# Designing a nanobody against a Paenibacillus DUF2653 protein

The target is a DUF2653 domain-containing protein from Paenibacillus, possibly just one domain of it.

Target sequence: MRLSEQEIINAICMHLAERKQLQPTQIEVEMMWDEDYGFSAEVHSEGRSYIIIASTIKEAIARYMLTQHNVEVISEQIHLQLNEEIVADIIYN

Starting nanobody: QVQLQESGGGLVQAGDSLRLSCAASGRTSGIALMGWFRQAPGKEREFVAASFVRTYYADSVKGRFTISRNNAKNTVYLQMNSLKPEDTAVYYCVAAELGGEDDIGEFDRNAYWGQGTQVTVSS

Co-folded model of the target and the binder:
């Protein structure tokens, strides 16, 4: 299964909104990749800007998979990839 | 431990330029975010600029200051153009590891700090 960049962004918005007691529409996310730092995301919320790292992105994806698809996944099954956009490949048996 | 050493400060006239440098040494492999904060006499420290995958600036310096970085040398630079007397401050280099969720304008809380370099802009 593959999540598009927009689906990853939605997963992050839902995850952070729950933690921060906000609505997902109050959170803006931009996915980033760098050859030195790897995958990360820039988050804008409540007039502030934050950086989140790949482990936090995978936590959001795992929660999204459980709540939206009723599938339990662990971080080792989630592979962020840089194609024409950033995607997540979910590998399960 | 990480050590940060600033250089390039000095006394200049309004309208002049200066370039600050900050070299990181020690256990630098975990450093992701580098930047500059400044403190004028009698004022609180304020964010100036930061470099990660993108660059970030305080509104007061946008368009006049440019941050850049050489990751191979673990060095960050601040090019300061069109300097004004209100830019007078001690400028501190700041470097941080990412901890999962990091506020860009306040990353100084869990960061390594340099000793500072004085910038004085006379009218």
């Amino acid at each position: 299964m593959r999540l598009s960049e927009q689906e990853i962004i939605n997963a992050i918005c839902m995850h952070l909104a729950e933690r921060k007691q906000l609505q997902p529409t109050q959170i803006e996310v931009e996915m980033m990749w760098d050859e030195d730092y790897g995958f990360s995301a820039e988050v804008h919320s409540e007039g502030r800007s934050y950086i989140i790292i790949a482990s936090t992105i995978k936590e959001a994806i795992a929660r999204y998979m459980l709540t939206q698809h009723n599938v339990e996944v662990i971080s080792e099954q989630i592979h962020l990839q840089l194609n024409e956009e950033i995607v997540a490949d979910i590998i399960y048996n | 431990q990480v050590q940060l050493q600033e250089s390039g400060g000095g006394l200049v006239q309004a309208g002049d330029s200066l370039r600050l440098s900050c070299a990181a040494s020690g256990r630098t492999s975990g450093i992701a975010l580098m930047g500059w904060f400044r403190q004028a006499p009698g004022k609180e420290r304020e964010f100036v600029a930061a470099s990660f995958v993108r660059t970030y600036y305080a509104d007061s310096v946008k368009g006049r200051f440019t941050i850049s970085r050489n990751n191979a040398k673990n060095t960050v630079y601040l090019q300061m153009n069109s300097l004004k007397p209100e830019d007078t401050a001690v400028y501190y280099c700041v470097a941080a590891e990412l901890g999962g969720e990091d506020d860009i304008g306040e990353f100084d809380r869990n960061a390594y700090w340099g000793q500072g370099t004085q910038v004085t802009v006379s009218s």

The target site consists mostly of strands. It offers nonpolar and aromatic surface at Met32, Tyr37 and Tyr50 through Ile53, negative charge at Glu30 and Glu42, and positive charge at Arg48.

All structures and outcomes here are computed, and none is measured in a laboratory. Numbering runs sequentially along each chain, without an antibody scheme. Each trial alters the parent sequence, meaning the best binder so far.

## Trial 1

What do G100S, E106G, D108S and N110D do in the binder's CDR3 loop? Gly100 hydrogen-bonds through its backbone to target Ile53 and Thr56, and Glu106 forms a salt bridge with target Arg48. The other two make no lasting contact.

Prediction: The variant is predicted to bind worse. The bond to Thr56 survives, but the links to Ile53 and Arg48 disappear, and either loss could contribute.

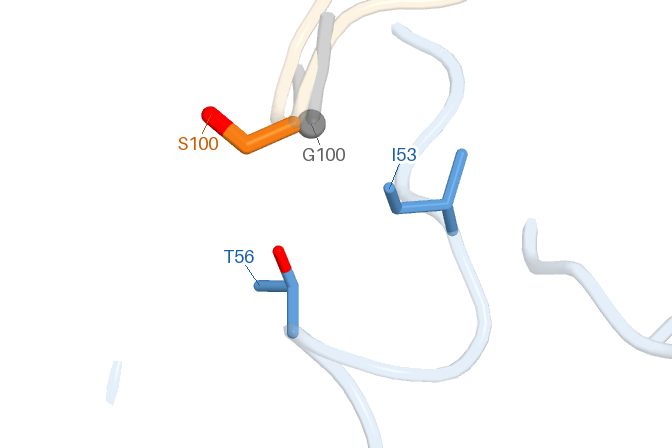
G100S near target Ile53 and Thr56, with the old side chain gray, the new one orange and target residues blue. Only one of the repeated predictions is pictured each time, with dashes for its possible hydrogen bonds; the text follows the consensus of the predictions, so the two can differ.

## Trial 2

How do G100E, D102V and D103E fare? Alongside Gly100 and its backbone bonds, binder Asp102 pairs backbones with target Ile51, while Asp103 bridges to target Arg48 and rests against Tyr50.

Prediction: Predicted affinity decreases. Val102 keeps its backbone bond, but the Ile53 bond and both Arg48 bridges are lost. Glu100 also lies near target Glu59, which probably repels it.

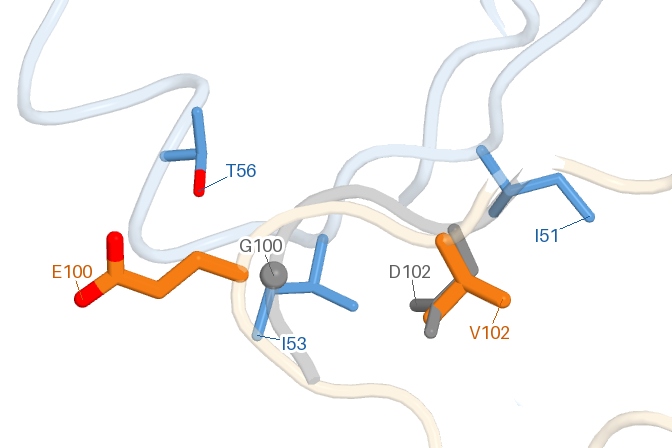
G100E and D102V with target Ile51, Ile53 and Thr56.

## Trial 3

What follows from V53R, E101D and D103V? In CDR2, Val53 touches target Met32 and Asp34. Binder Glu101 bridges to target Arg19 and Lys20, and binder Asp103 to Arg48.

Prediction: The set is computed to be strongly unfavorable. No reliable binding arrangement emerges, so contacts cannot tell us which substitution is responsible.

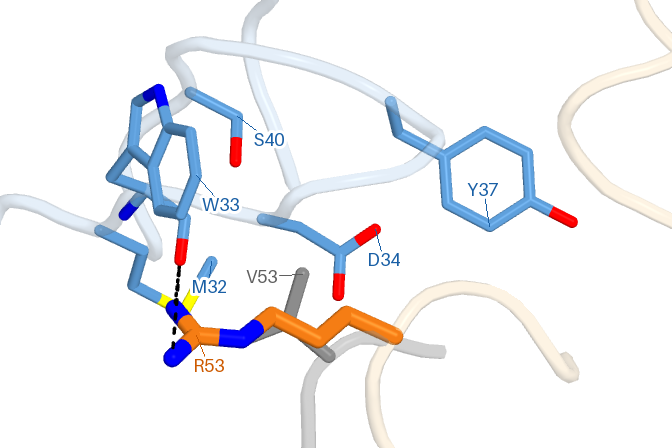
V53R with target Met32, Asp34 and Tyr37.

## Trial 4

What happens with A32V, R54S and D102E? In CDR1, Ala32 touches target Tyr37. In CDR2, Arg54 bridges to target Glu30 and Glu42 and lies against Met32. Binder Asp102 pairs backbones with target Ile51.

Prediction: These substitutions are expected to reduce affinity. Val32 and Glu102 preserve the old contacts, but Ser54 only grazes the target. Removing a positive charge from beside two acids is the likely cost.

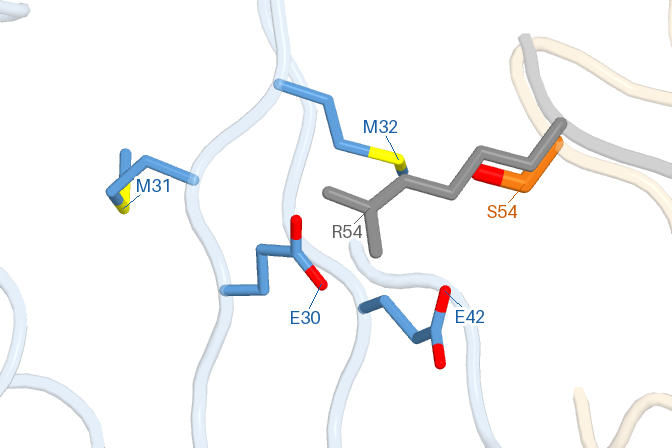
R54S with target Glu30, Met32 and Glu42.

## Trial 5

What if R54K and E101D change shape while keeping charge? Arg54 engages the target's acidic pair. Glu101 reaches target Arg19 and Lys20 and lies against Tyr50 and Ile52.

Prediction: Predicted affinity decreases. Lys54 holds both bridges, but Asp101 retains only Arg19, and binder Gly100 loses its bond to target Ile53. In this version of the loop, the shorter acid seems to give up contacts without finding replacements.

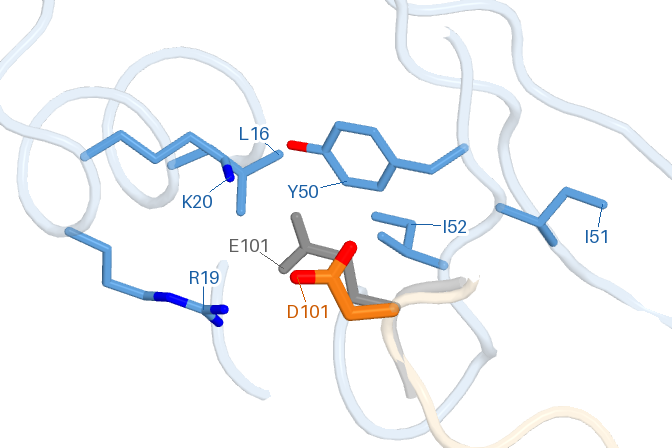
E101D with target Arg19, Lys20, Tyr50 and Ile52.

## Trial 6

How does E101D combine with D102V? Glu101 bridges to target Arg19 and Lys20, while Asp102 contacts target Ile51 through its backbone.

Prediction: The variant is predicted to bind better and becomes the parent sequence. Asp101 now touches target Ile52 and hydrogen-bonds to Thr56 and the Ile53 backbone, replacing the bonds from binder Gly100. Val102 adds packing against target Ile51, although binder Asn71 loses its bond to target Asp36. Each substitution appears in an earlier losing set, so they may cooperate, with strand-friendly valine helping to position the aspartate.

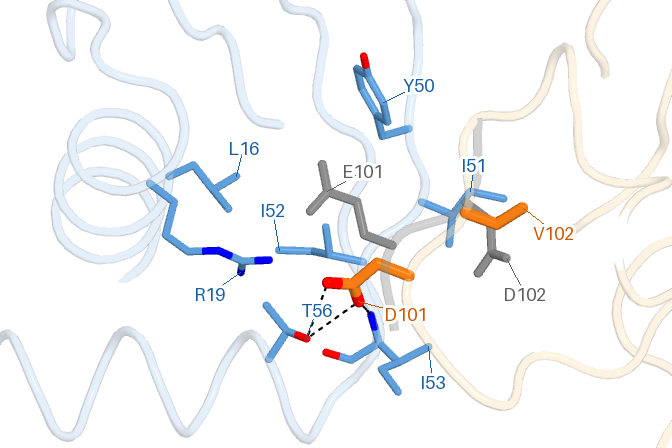
E101D and D102V with target Ile51, Ile52, Ile53 and Thr56.

## Trial 7

What do R54K and D103E change? Arg54 pairs with target Glu30 and Glu42, and Asp103 with target Arg48.

Prediction: Predicted affinity stays about the same, and the parent sequence is kept. Both new residues preserve those bridges, suggesting that either side chain can supply the charge at each position. Binder Val102 stops packing against target Ile51.

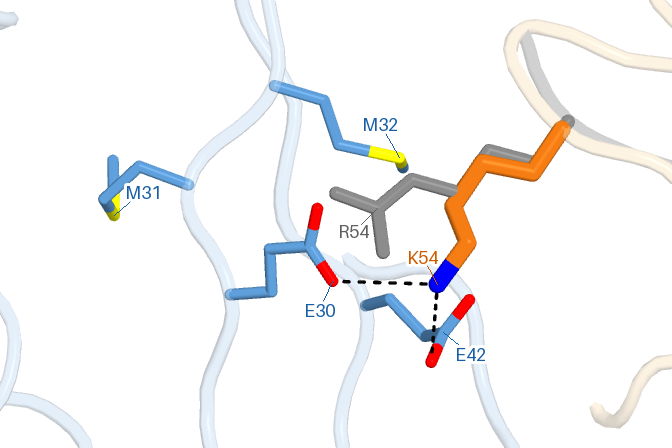
R54K with target Glu30, Met32 and Glu42.

## Trial 8

What about R54K with I104W? Arg54 meets the acidic pair, while Ile104 pairs backbones with target Ser49 and nestles against Ser49 and Ile51.

Prediction: Predicted affinity decreases sharply. Trp104 touches Ile51 but lacks the backbone bond. Binder Tyr56 loses its hydrogen bond to target Glu42, and binder Glu106 its bridge to Arg48. Since trial 7 tolerates Lys54, the likelier cause is bulky tryptophan disturbing the strand pairing.

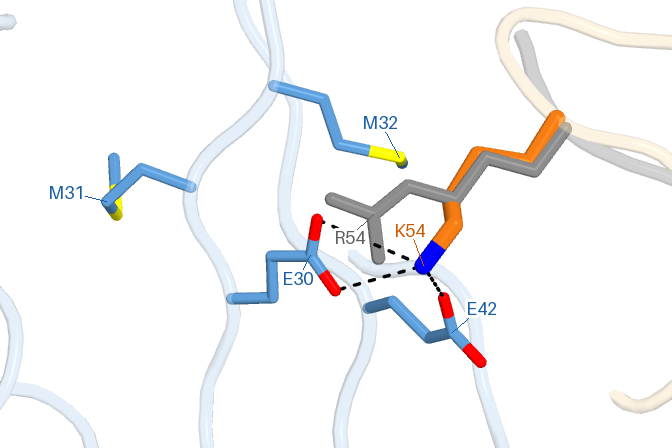
R54K beside target Glu30, Met32 and Glu42.

## Trial 9

How do F52G, G100I, D103E and E106W fare? In CDR2, Phe52 sits among target Met32, Tyr37 and Ile51. Gly100 now only brushes target Ile53, while Asp103 and Glu106 both bridge to target Arg48.

Prediction: This design is predicted to bind much worse. Glu103 keeps its bridge, but Gly52, Ile100 and Trp106 make only glancing contact, and binder Leu98 loses its packing with target Ile53. Emptying the ring's nonpolar niche is a plausible cause, though it is not isolated here.

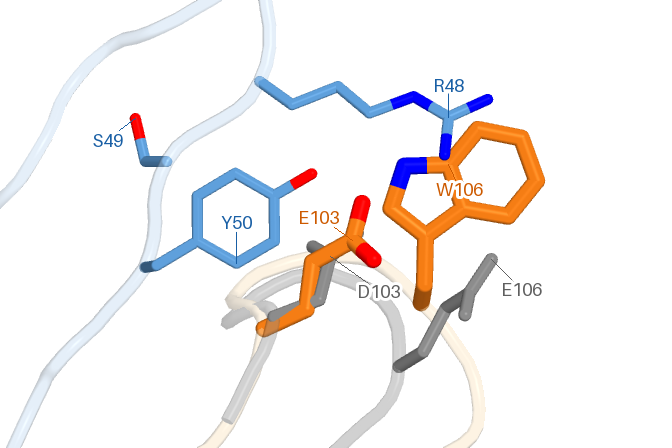
D103E and E106W with target Arg48, Ser49 and Tyr50.

## Trial 10

What results from R54K, G100V, D101P and D103Q? Arg54 and Asp103 form salt bridges, Gly100 skims target Ile53, and Asp101 hydrogen-bonds to target Ile53 and Thr56.

Prediction: The combination is expected to reduce affinity greatly. Lys54 keeps its bridges, but Val100 and Pro101 have no stable contact, and neutral Gln103 merely rests against target Arg48 and Tyr50. Proline cannot reproduce aspartate's hydrogen bonds, so CDR3 probably loses an anchor.

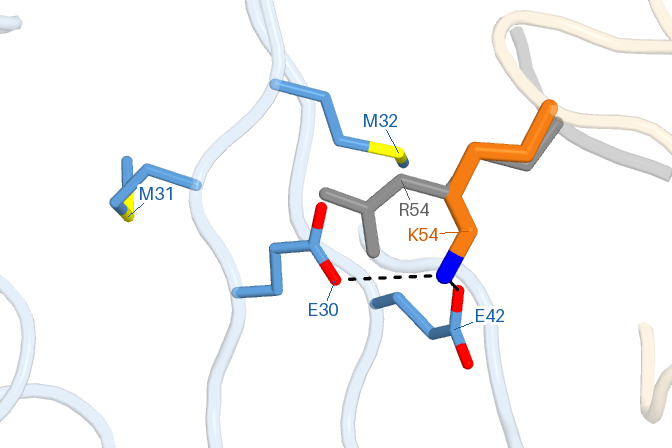
R54K near target Glu30, Met32 and Glu42.

## Trial 11

What do F52Y, G99L and D103E do together? Phe52 contacts target Met32, Tyr37 and Ile51, Gly99 grazes target Ile53, and Asp103 meets target Arg48 and Tyr50.

Prediction: Predicted affinity increases, and all three enter the parent sequence. Tyr52 keeps the ring's packing and adds a hydrogen bond to target Ser40, while binder Asn71 gains one to target Tyr37. Leu99 remains peripheral. Glu103 holds the Arg48 bridge as binder Glu106 loses its own. The tyrosine hydroxyl offers a possible explanation, but no substitution is tested alone.

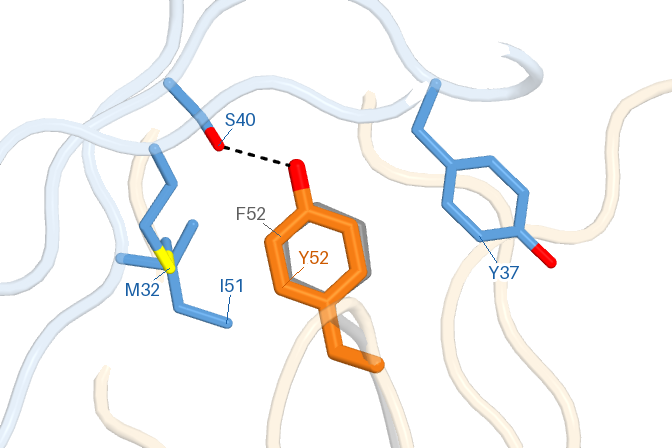
F52Y with target Met32, Tyr37, Ser40 and Ile51.

## Trial 12

What happens with A32V, Y52D, Y56A and L98S? Ala32 touches target Tyr37, Tyr52 fills the niche by target Met32, Tyr56 hydrogen-bonds to target Glu42, and Leu98 covers target Ile51 and Ile53.

Prediction: The set is computed to be highly unfavorable, and the binder cannot be placed with confidence. Removing two rings and a leucine probably strips away too much nonpolar surface.

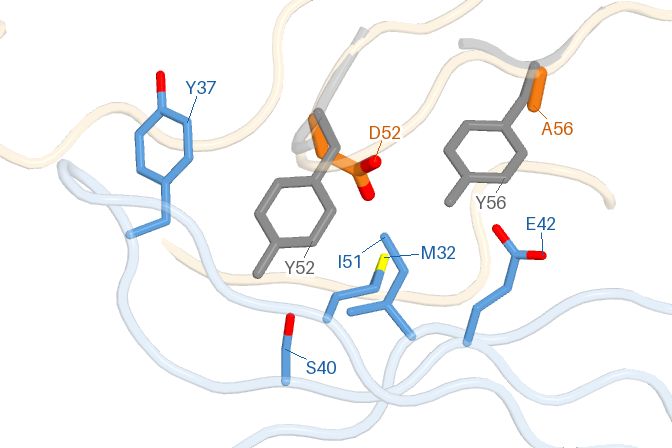
Y52D and Y56A laid onto the earlier design's pose, with target Met32, Tyr37, Ser40, Glu42 and Ile51.

## Trial 13

How does R54K fare with N110D? Arg54 bridges to target Glu30 and Glu42, whereas Asn110 has no regular target partner.

Prediction: Predicted affinity is essentially unchanged, so neither is carried forward. Lys54 maintains both bridges and Asp110 stays out of contact, which fits a neutral exchange.

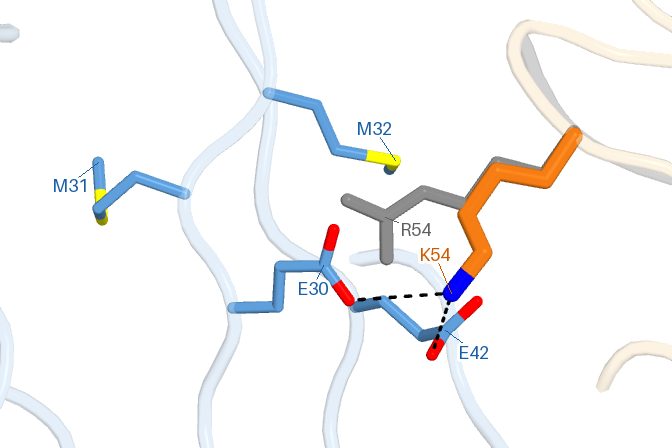
R54K alongside target Glu30, Met32 and Glu42.

## Trial 14

What follows from L33F, V53F, R54N and E103D? In CDR1, Leu33 brushes target Ile51. Val53 touches target Met32 and Asp34, while Arg54 and Glu103 supply salt bridges.

Prediction: The variant is predicted to bind worse. Phe33 and Phe53 add packing against target Ile51 and Trp33, respectively, and Asp103 keeps its bridge. However, Asn54 offers the acidic pair only hydrogen bonds, and framework residues Arg69 and Asn71 lose their bonds to target Tyr37. These losses apparently outweigh the extra packing.

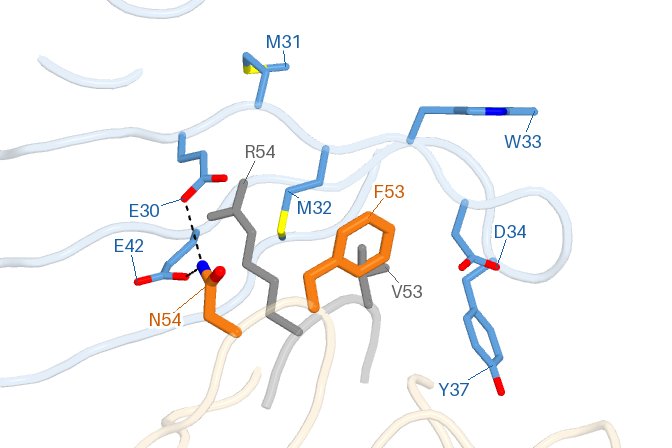
V53F and R54N with target Glu30, Met32, Trp33, Asp34 and Glu42.

## Trial 15

What does R54K do alongside G105S? Arg54 pairs with the two target acids, and Gly105 makes no persistent contact.

Prediction: The pair is computed to be roughly neutral, and the parent sequence stands. Lys54 retains the bridges and Ser105 finds no partner, so the interface appears little altered.

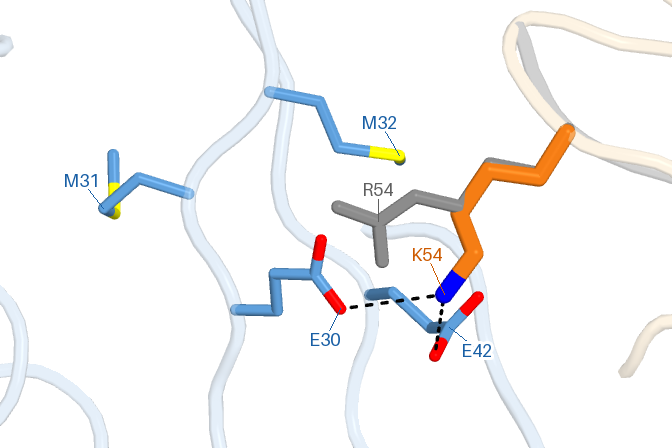
R54K and target Glu30, Met32 and Glu42.

## Trial 16

What if R54K and G105S come with D108G and A111G? Arg54 bridges to the target acids, but none of the three CDR3 residues consistently touches the target.

Prediction: This set is expected to enhance affinity and joins the parent sequence. Lys54 keeps the bridges and the other three remain out of contact, so the contacts do not explain the gain. Comparison with trial 15 points to one or both new glycines, which might let CDR3 adopt its bound shape with less strain.

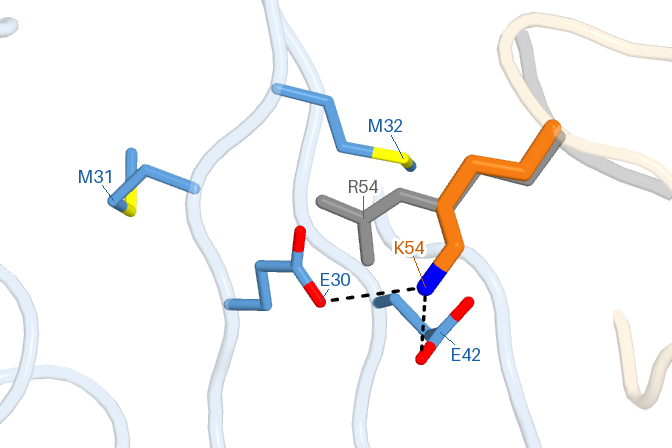
R54K next to target Glu30, Met32 and Glu42.

## Trial 17

How do A32Y, Y52I, V102M and E103Y fare? Ala32 and Tyr52 both touch target Tyr37, with Tyr52 also bonding to target Ser40. Val102 pairs backbones with target Ile51, and Glu103 bridges to target Arg48.

Prediction: Predicted affinity decreases. Met102 keeps the backbone bond, while Tyr32 and Tyr103 hydrogen-bond to target Ser40 and Lys20, respectively. Yet the Arg48 bridge disappears, and target Tyr37 loses its contacts with binder position 52 and the framework. The new bonds seem insufficient to compensate.

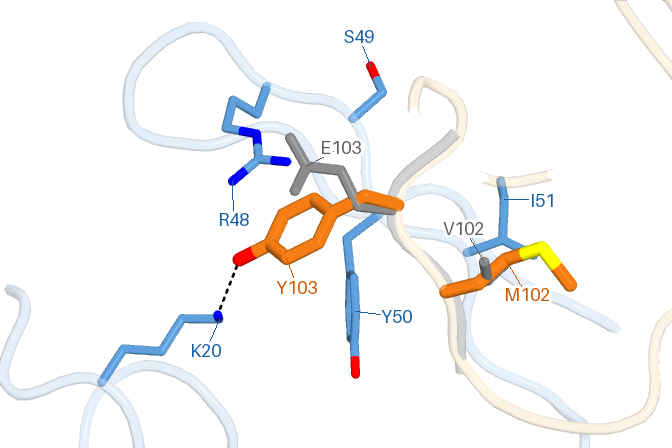
E103Y and V102M with target Lys20, Arg48, Tyr50 and Ile51.

## What this target wants

The best design comes from trial 16 and is predicted to bind much better than the start, with a confidently modelled interface. It carries F52Y, R54K, G99L, E101D, D102V, D103E, G105S, D108G and A111G.

Final sequence: QVQLQESGGGLVQAGDSLRLSCAASGRTSGIALMGWFRQAPGKEREFVAASYVKTYYADSVKGRFTISRNNAKNTVYLQMNSLKPEDTAVYYCVAAELLGDVEISEFGRNGYWGQGTQVTVSS

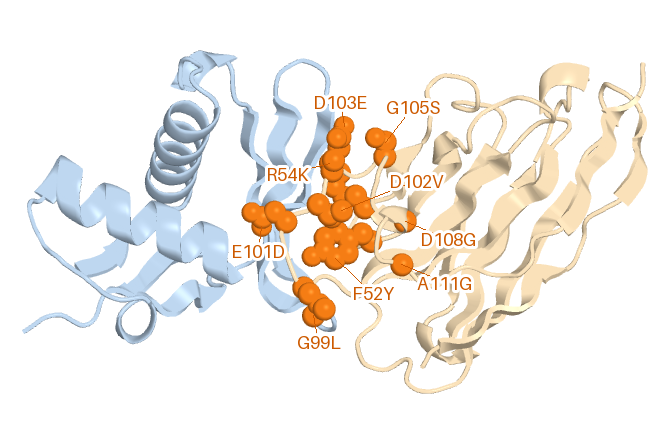
The final complex, with the target pale blue, the binder pale orange and side chains that differ from the start as orange spheres.

In CDR2, the predictions favor an aromatic ring at position 52, particularly a tyrosine that reaches target Ser40. Position 54 suits either arginine or lysine facing target Glu30 and Glu42, with binder Tyr56 also bonding to Glu42.

In CDR3, they favor Asp101 together with Val102, an acid at 103 opposite target Arg48, and nonpolar Leu98 and Ile104 against target Ile51. Binder positions 102 and 104 pair backbones with the target strand. Glycine at 108, 111 or both may help indirectly.

The predictions disfavor sets that remove the ring at 52, neutralize 54 or 103, replace Gly100, or introduce proline at 101 or tryptophan at 104. Because every trial combines substitutions, these preferences remain inferences that may depend on neighboring residues.